Student: The target is a STAS domain-containing protein from Ferrovibrio: MEPFTVTKTDDATQLGLVASMDLRAAEPLLHSLHEMMAQGGKVVIDASPVERLSTPCVQILLSAAQHMEQHGIPFVVKSPSDAFVSAFDDLGLFSFLMKWPVQT

The starting minibinder is: LAEKLKEEFKEKAKNYEDAADFIIELIKEVEEHHEDPDSVMIIFVLLIGENMSSEELEEFIELFEEKVDDDYSEAAEEFLEMLLINLEFL

Predicted starting complex, target first:
């Protein structure tokens, strides 16, 4: 059961995150990203609605981005909210976030 | 910090057992100083994923699981869970 909005275009799949990316969101996030990676097209993460991003969700996003980079799959974060950015900064992982292409 | 940890890991981890011992000791040291080990654990998960195949990671996870059984800590169990999640992407 996925609470996220998935929008497909010819060359990309967009995953719309939710306001509360807490511990319960981790398993659905992992599942959604795994399915999107199997499709092999560009992955876009819409982080605009995020008000809370839990540590497991941060780890999952970083692991997915690493895998996609290794396989040449474009991984883009769209319109990251202040809370999204702060979650990475609070963990000392802001430099990893800086490596991602960002769309507004 | 990530660059410093990567250098120390390479210097001290000659094999998977040394790598597991290094990570466990660092987690304990971070907790001893009343700090949150989450950032350190995530850095090592990413470093491992950068340097190991899925087969190598499975072998490392088995070794790490044995060490958690011998000297249980909640943080080490959390790290094991992070490794299992990372394996799903490899």
């Amino acid at each position: 059961m996925e609470p996220f909005t998935v929008t497909k275009t010819d060359d990309a799949t967009q995953l719309g995150l939710v306001a509360s990316m807490d511990l319960r969101a981790a398993e659905p996030l992992l599942h959604s990203l795994h399915e999107m990676m199997a499709q092999g097209g560009k992955v876009v993460i819409d982080a605009s609605p995020v008000e809370r991003l839990s540590t497991p969700c941060v780890q999952i996003l970083l692991s997915a981005a690493q895998h996609m980079e290794q396989h040449g799959i474009p991984f883009v974060v769209k319109s990251p909210s202040d809370a999204f950015v702060s979650a990475f900064d609070d963990l000392g992982l802001f430099s990893f976030l800086m490596k991602w292409p960002v769309q507004t | 910090l990530a660059e410093k940890l990567k250098e120390e890991f390479k210097e001290k981890a000659k094999n998977y057992e040394d790598a597991a011992d290094f990570i466990i000791e660092l987690i304990k040291e971070v907790e001893e100083h009343h700090e949150d080990p989450d950032s350190v654990m995530i850095i090592f998960v990413l470093l491992i994923g950068e340097n190991m195949s899925s087969e190598e990671l499975e072998e490392f996870i088995e070794l790490f699981e044995e060490k958690v059984d011998d000297d249980y800590s909640e943080a080490a169990e959390e790290f094991l869970e992070m490794l299992l999640i990372n394996l799903e992407f490899l």

Tutor: All the structures and binding effects here come from computation, not measurement.

Student: Take binder mutations M to A at position 41 and F to L at position 89. M41 has no steady target contact, while F89 nestles among target L30, M37, I60, S63, A64 and H67. Is this mutant predicted to bind less well than the starting sequence?

Tutor: Yes, far less well. L89 keeps only target L30, S63 and A64, and binder N86 loses its hydrogen bond to target S63. Leucine may fit differently, but A41, though still off the target, could also matter.

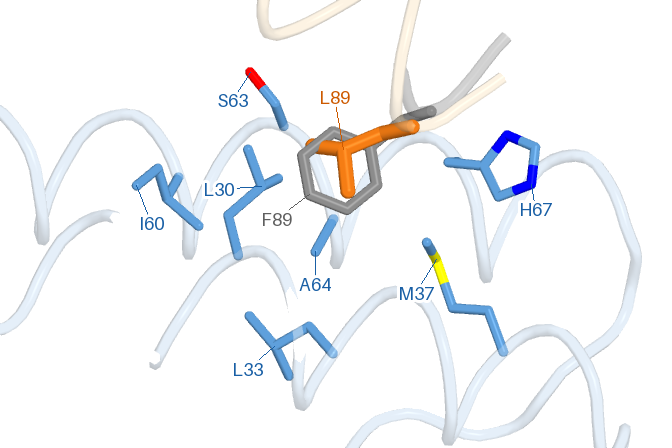
F to L at position 89 near target L30, M37 and H67, with the old side chain gray, the new orange and target residues blue. In every panel, a dashed line is a polar contact in that particular model; the text follows the consensus of the predictions, so the two can differ.

Student: Binder D38 rests on target T55, and binder E50 grazes target Q66 and Q70. Does D to P at position 38 with E to R at position 50 help or hurt?

Tutor: It hurts predicted binding. R50 forms a salt bridge with target E69, but P38 only brushes T55. Proline may disturb its helix enough to outweigh the new charge pair.

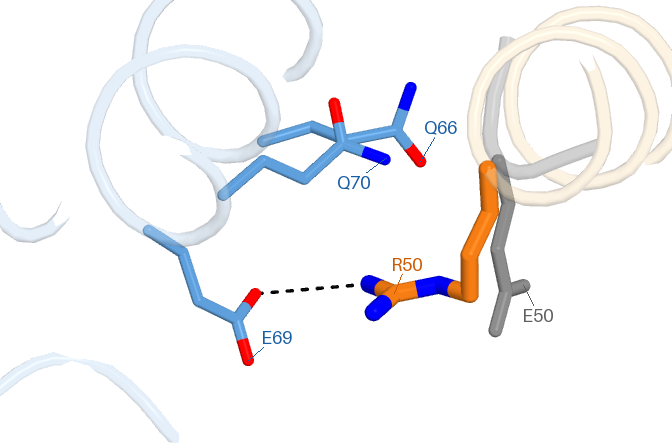
E to R at position 50, with target Q66, E69 and Q70.

Student: Binder I42 lies against target Q59 and L93, and binder M82 also meets Q59. Can you tell me whether I to L at position 42 with M to Q at position 82 improves or worsens binding?

Tutor: It worsens predicted binding sharply, leaving no reliable placement on the target. Isoleucine's shape or methionine's greasiness may be needed around Q59.

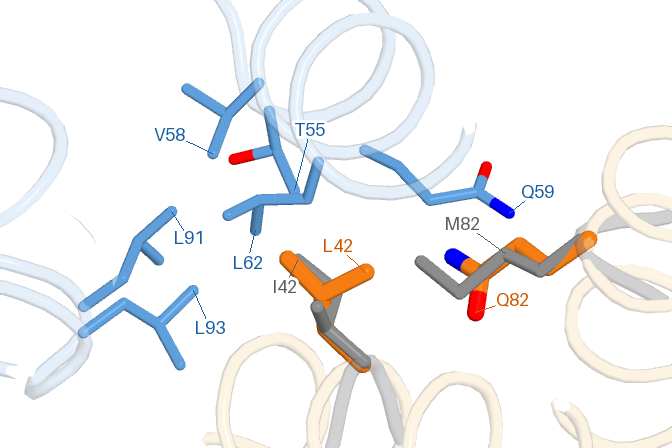
I to L at position 42 and M to Q at position 82, with target Q59 and L93.

Student: Does I to Y at position 42 with F to S at position 89, replacing contacts around target L93 and L30 respectively, give the target a stronger partner?

Tutor: No, a much weaker one is predicted, with no dependable complex. Tyrosine may crowd its site, and serine probably leaves a hydrophobic pocket unfilled.

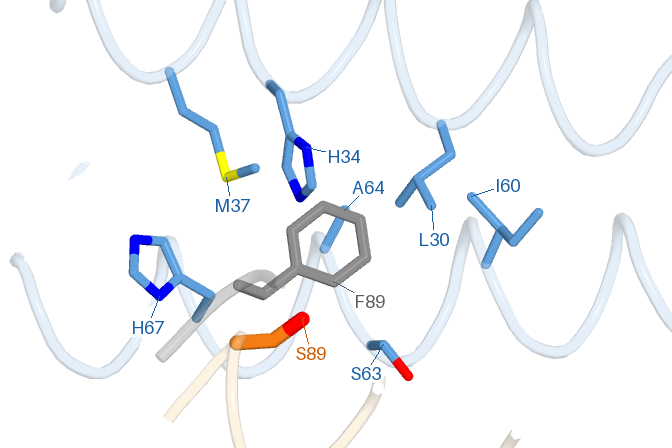
F to S at position 89, with target L30, M37 and H67.

Student: Binder D71 sits in a loop off the interface, and binder I85 touches target L30. In what direction, if any, would D to E at position 71 with I to A at position 85 move binding?

Tutor: Predicted binding stays about level, so the parent sequence stands. E71 makes no steady contact, and A85 skims target L30, Q59 and I60. Bulk at 85 seems dispensable.

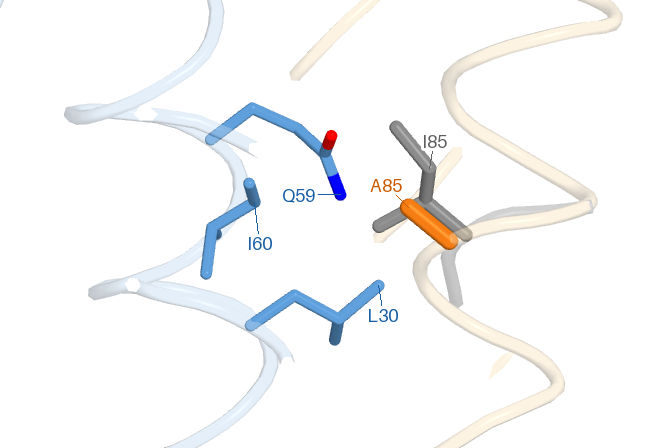
I to A at position 85, with target L30, Q59 and I60.

Student: Binder M82 leans on target Q59, and binder N86 hydrogen-bonds to target S63. True or false: M to S at position 82 with N to I at position 86 strengthens binding.

Tutor: False; modelled binding gets weaker. S82 and I86 hardly reach those partners. Serine is probably too short, and isoleucine's side chain cannot hydrogen-bond.

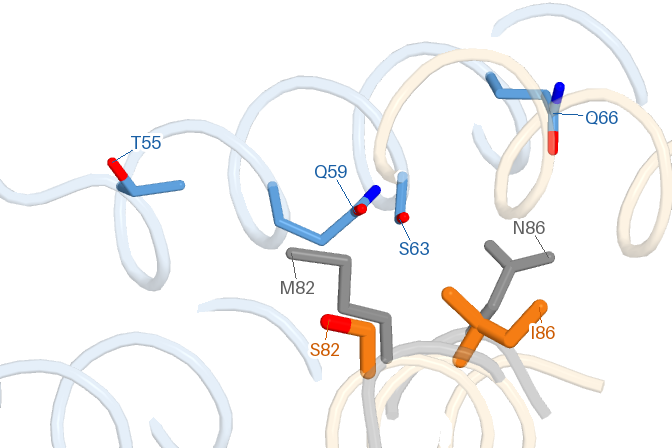
M to S at position 82 and N to I at position 86, with target Q59 and S63.

Student: With I to F at position 42, beside target Q59 and L93, and I to N at position 85, beside target L30, does the mutant bind less well than the parent sequence?

Tutor: Yes, far less well in the prediction, which finds no convincing arrangement. A ring may not fit at 42, although N85 could contribute.

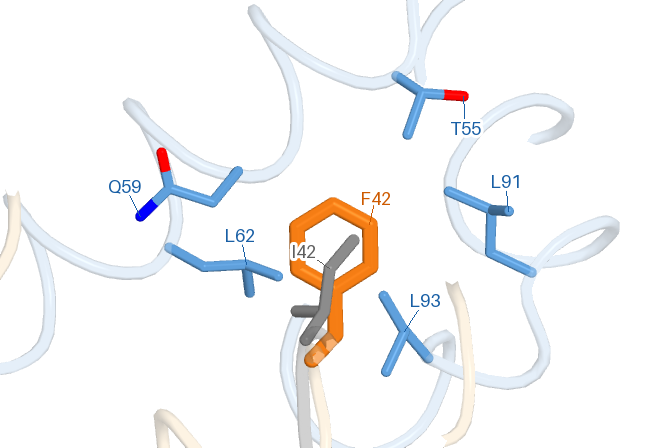
I to F at position 42, with target Q59, L62 and L93.

Student: Binder S39 touches target L91 and hydrogen-bonds to its backbone. Does S to L at position 39, with F to Y at position 89 in the pocket by target L30, help or hurt?

Tutor: It hurts badly in the model, and the binder's placement becomes uncertain. Leucine lacks serine's hydroxyl, while tyrosine may push one into greasy surroundings.

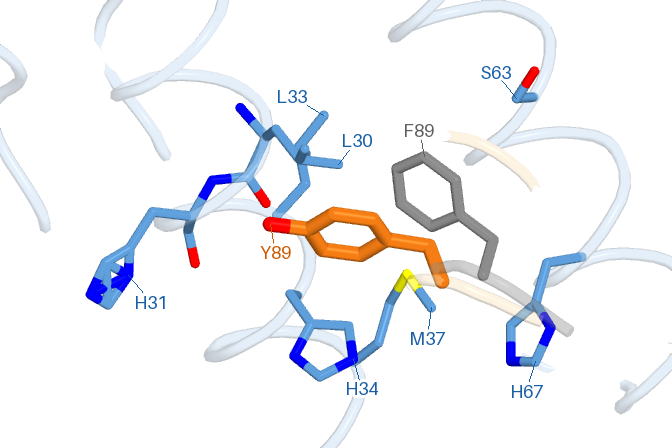
F to Y at position 89, overlaid on the parent pose, with target L30, M37 and H67.

Student: Binder A2 touches target F96, and binder D69 has no steady partner on the target. Does A to P at position 2 with D to E at position 69 improve or worsen binding?

Tutor: It improves predicted binding, and both mutations enter the parent sequence. Neither new residue holds a target contact. Binder F89 gains packing against target H34, but the contacts do not really explain the improvement.

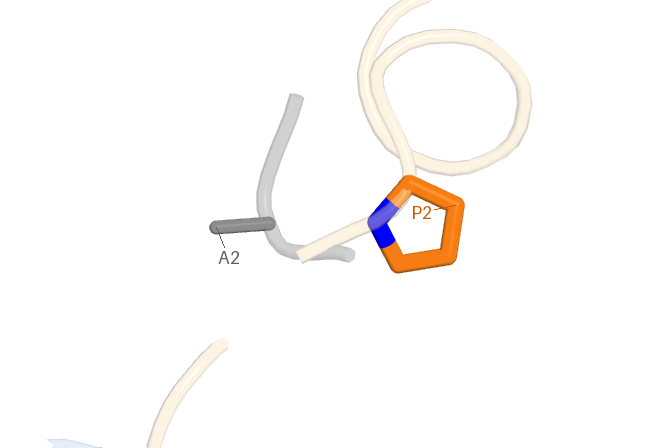
A to P at position 2, with the old binder overlaid on the new pose and no target residue close enough to draw.

Student: Binder I85 now rests on target Q59, and binder F89 remains in its pocket. Would I to Y at position 85 with F to N at position 89 make a stronger partner?

Tutor: No, a far weaker one is expected, with no trustworthy pose. Polar asparagine probably suits the pocket poorly, and tyrosine may be too large at 85.

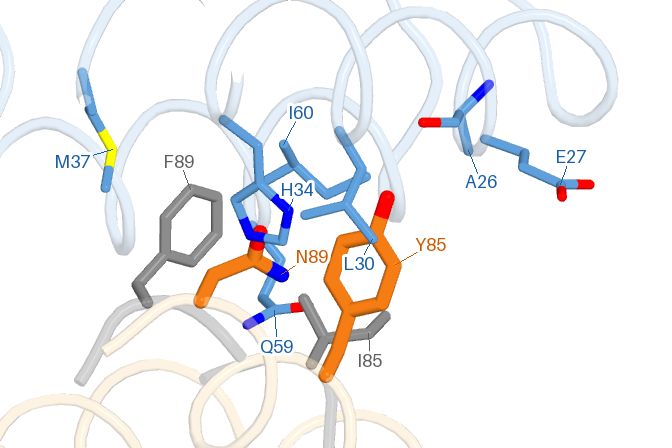
I to Y at position 85 and F to N at position 89, overlaid on the parent pose, with target L30, M37 and Q59.

Student: Binder L46 contacts target L62 and F96, with a backbone hydrogen bond to target Q66. Which way, if any, would L to M at position 46, with F to H at position 89 in the pocket, move binding?

Tutor: Steeply downward, by prediction, and no clear complex emerges. Histidine keeps a ring but may be too polar; methionine's share is unknown.

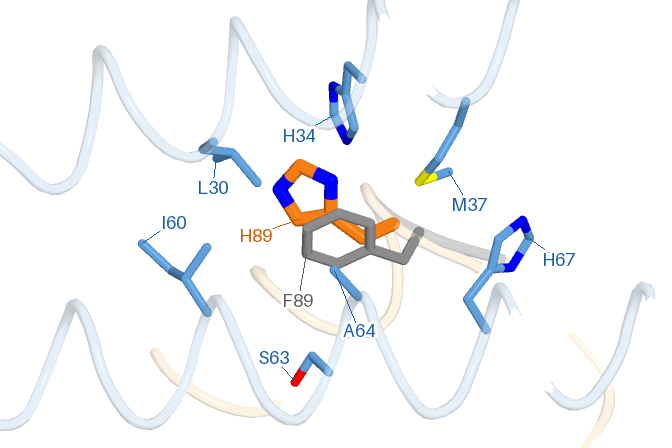
F to H at position 89, overlaid on the parent pose, with target L30, H34 and H67.

Student: Binder E88 meets target H34 through packing and a backbone hydrogen bond. True or false: E to R at position 88, with F to N at position 89 in the adjoining pocket, strengthens binding.

Tutor: False; computed binding gets much weaker, with no reliable docking. Both N89 mutants fare alike, which suggests lost hydrophobic packing, though neither isolates it.

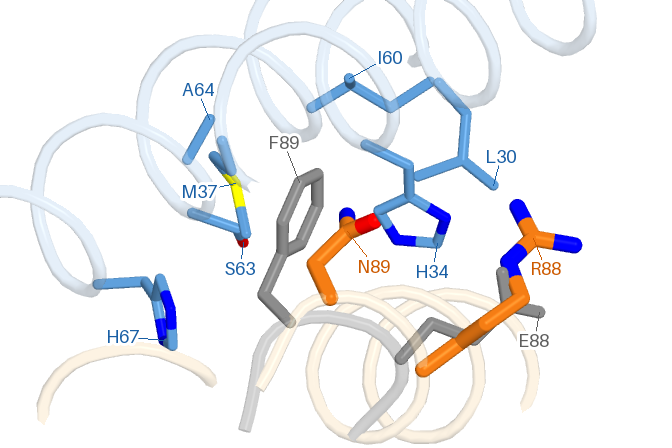
E to R at position 88 and F to N at position 89, overlaid on the parent pose, with target L30 and H34.

Student: With D to N at position 38, against target T55, and E to M at position 88, against target H34, does the mutant bind less well?

Tutor: No, it is predicted to bind about as well, and neither mutation is kept. N38 still touches T55, while M88 reaches target L30 and retains the backbone bond to H34. Neither negative charge appears essential.

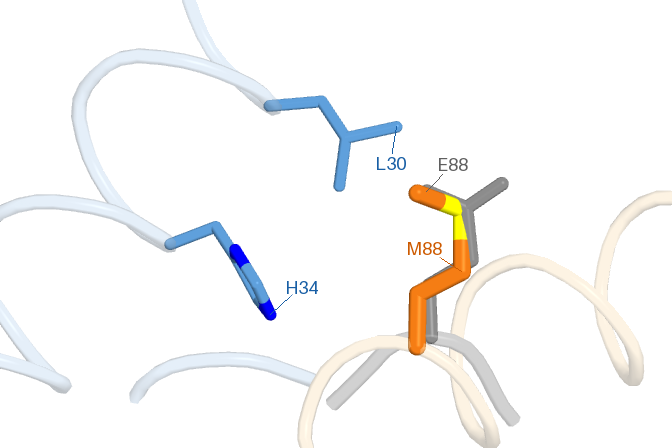
E to M at position 88, with target L30 and H34.

Student: Binder I85 lies against target Q59. Does I to S at position 85 alone help or hurt?

Tutor: It helps predicted binding and joins the parent sequence. S85 hydrogen-bonds to Q59 and touches target L30, while binder N86 settles against target S63. A small hydroxyl group plausibly suits the glutamine's amide without crowding it.

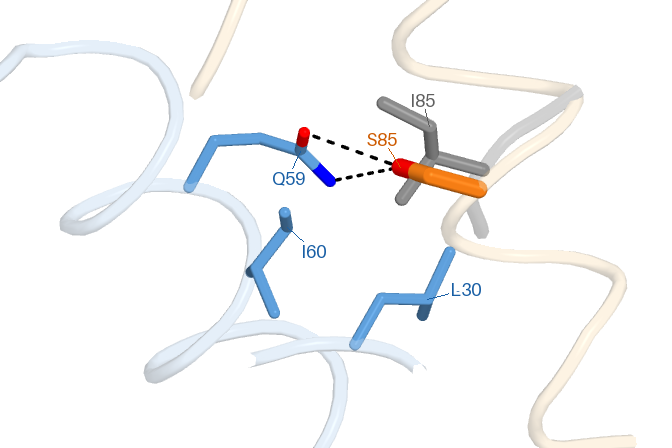
I to S at position 85, with target L30, Q59 and I60.

Student: Binder E88 now contacts target L30 and H34, and binder F89 spans target L30, L33, H34, M37, S63, A64 and H67. Can you tell me whether E to A at position 88 with F to I at position 89 improves or worsens binding?

Tutor: It improves modelled binding, so both are carried forward. A88 keeps the same contacts. I89 sits against L30, S63, A64 and H67 and adds a backbone hydrogen bond to H34. Binder G49 and M82 gain backbone bonds to target Q70 and Q59 respectively, although binder S85 loses its bond to Q59. The smaller pair may let the helices seat better.

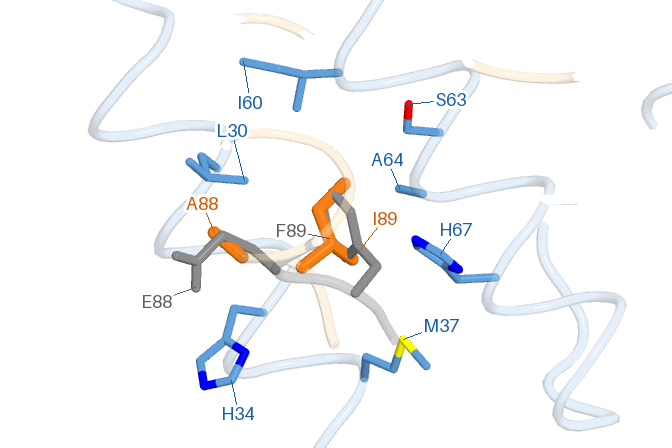
E to A at position 88 and F to I at position 89, with target L30, H34 and H67.

Student: Binder N86 now hydrogen-bonds to target S63 and H67, while binder M41 remains off the interface. Does M to A at position 41 with N to H at position 86 give the target a stronger partner?

Tutor: No, a weaker one in the model. H86 holds S63 but loses H67, and A41 makes no steady contact. The ring may fit less neatly, or alanine may loosen the binder's own packing.

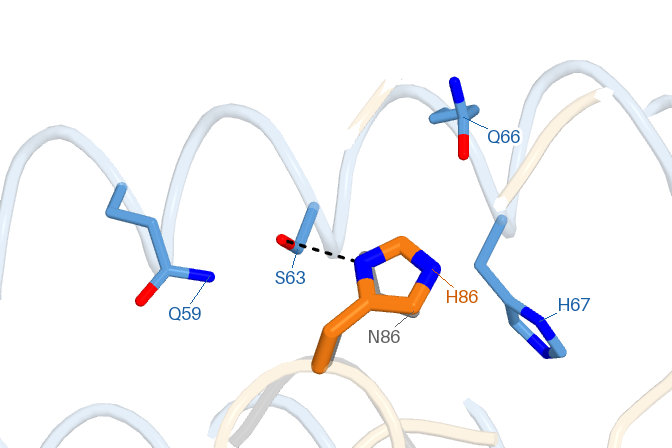
N to H at position 86, with target S63 and H67.

Student: In what direction, if any, would binding move with D to E at position 38, on target T55, and I to L at position 89, between target L30 and H67?

Tutor: Downward, as computed. E38 gains a hydrogen bond to T55, and L89 reaches target M37 but gives up H67 and the backbone bond to target H34. Binder N86 also stops packing against target S63. Either mutation might shift how the binder sits.

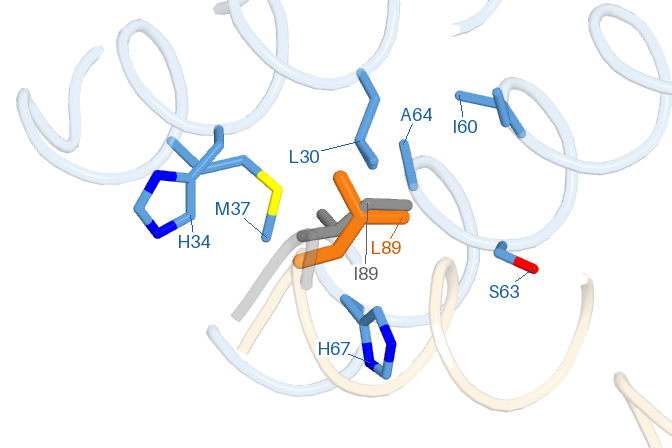
I to L at position 89, with target H34, M37 and H67.

Student: Binder I89 and L90 both touch target H67. True or false: I to L at position 89 with L to Q at position 90 strengthens binding.

Tutor: False; predicted binding is essentially unchanged, and the parent sequence stays. Q90 only grazes H67, and binder N86 loses its bonds there. However, L89 spreads onto target L33, H34 and M37, and binder S85 regains its bond to target Q59. These changes may cancel, so leucine's effect seems to depend on context.

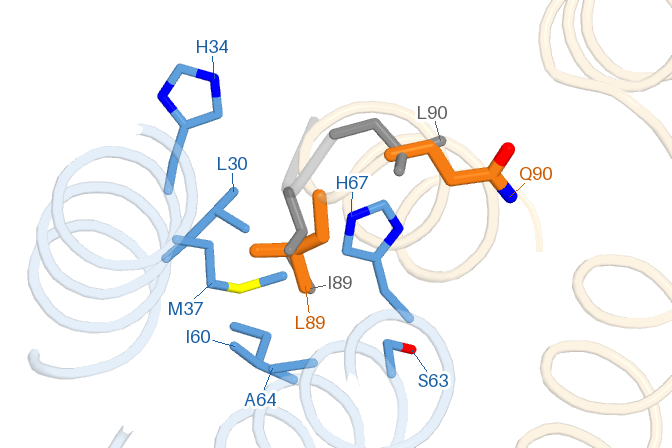
I to L at position 89 and L to Q at position 90, with target H34, M37 and H67.

Student: Which design comes out best overall?

Tutor: The one carrying P2, E69, S85, A88 and I89, which is predicted to bind far better than the start: LPEKLKEEFKEKAKNYEDAADFIIELIKEVEEHHEDPDSVMIIFVLLIGENMSSEELEEFIELFEEKVEDDYSEAAEEFLEMLLSNLAIL

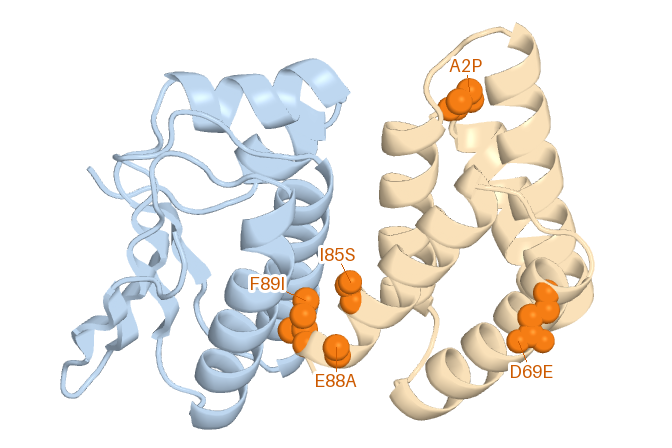
The final complex, with the target pale blue, the binder pale orange and side chains that differ from the start as orange spheres.

Student: What does this target want from a binder?

Tutor: The predictions favor two helices that combine hydrophobic packing with hydrogen bonds. On one, binder I42, I43 and L46 lay aliphatic side chains across target L62, L93 and F96. On the other, binder M82 covers target Q59, and the amide-bearing binder N86 bonds to target S63 and H67. A small residue suits binder position 85, where serine is the only gain traced to a single mutation. Position 89 needs a hydrophobic side chain for the pocket around target L30 and A64, with isoleucine beside binder A88 doing best. Position 88 keeps its backbone bond with varied side chains.

The predictions argue against polar groups at 89, leucine or aromatic rings at 42, and replacing binder M82 or N86, though each warning rests on paired mutations. They favor a good overall fit more than a bigger side chain or one added salt bridge.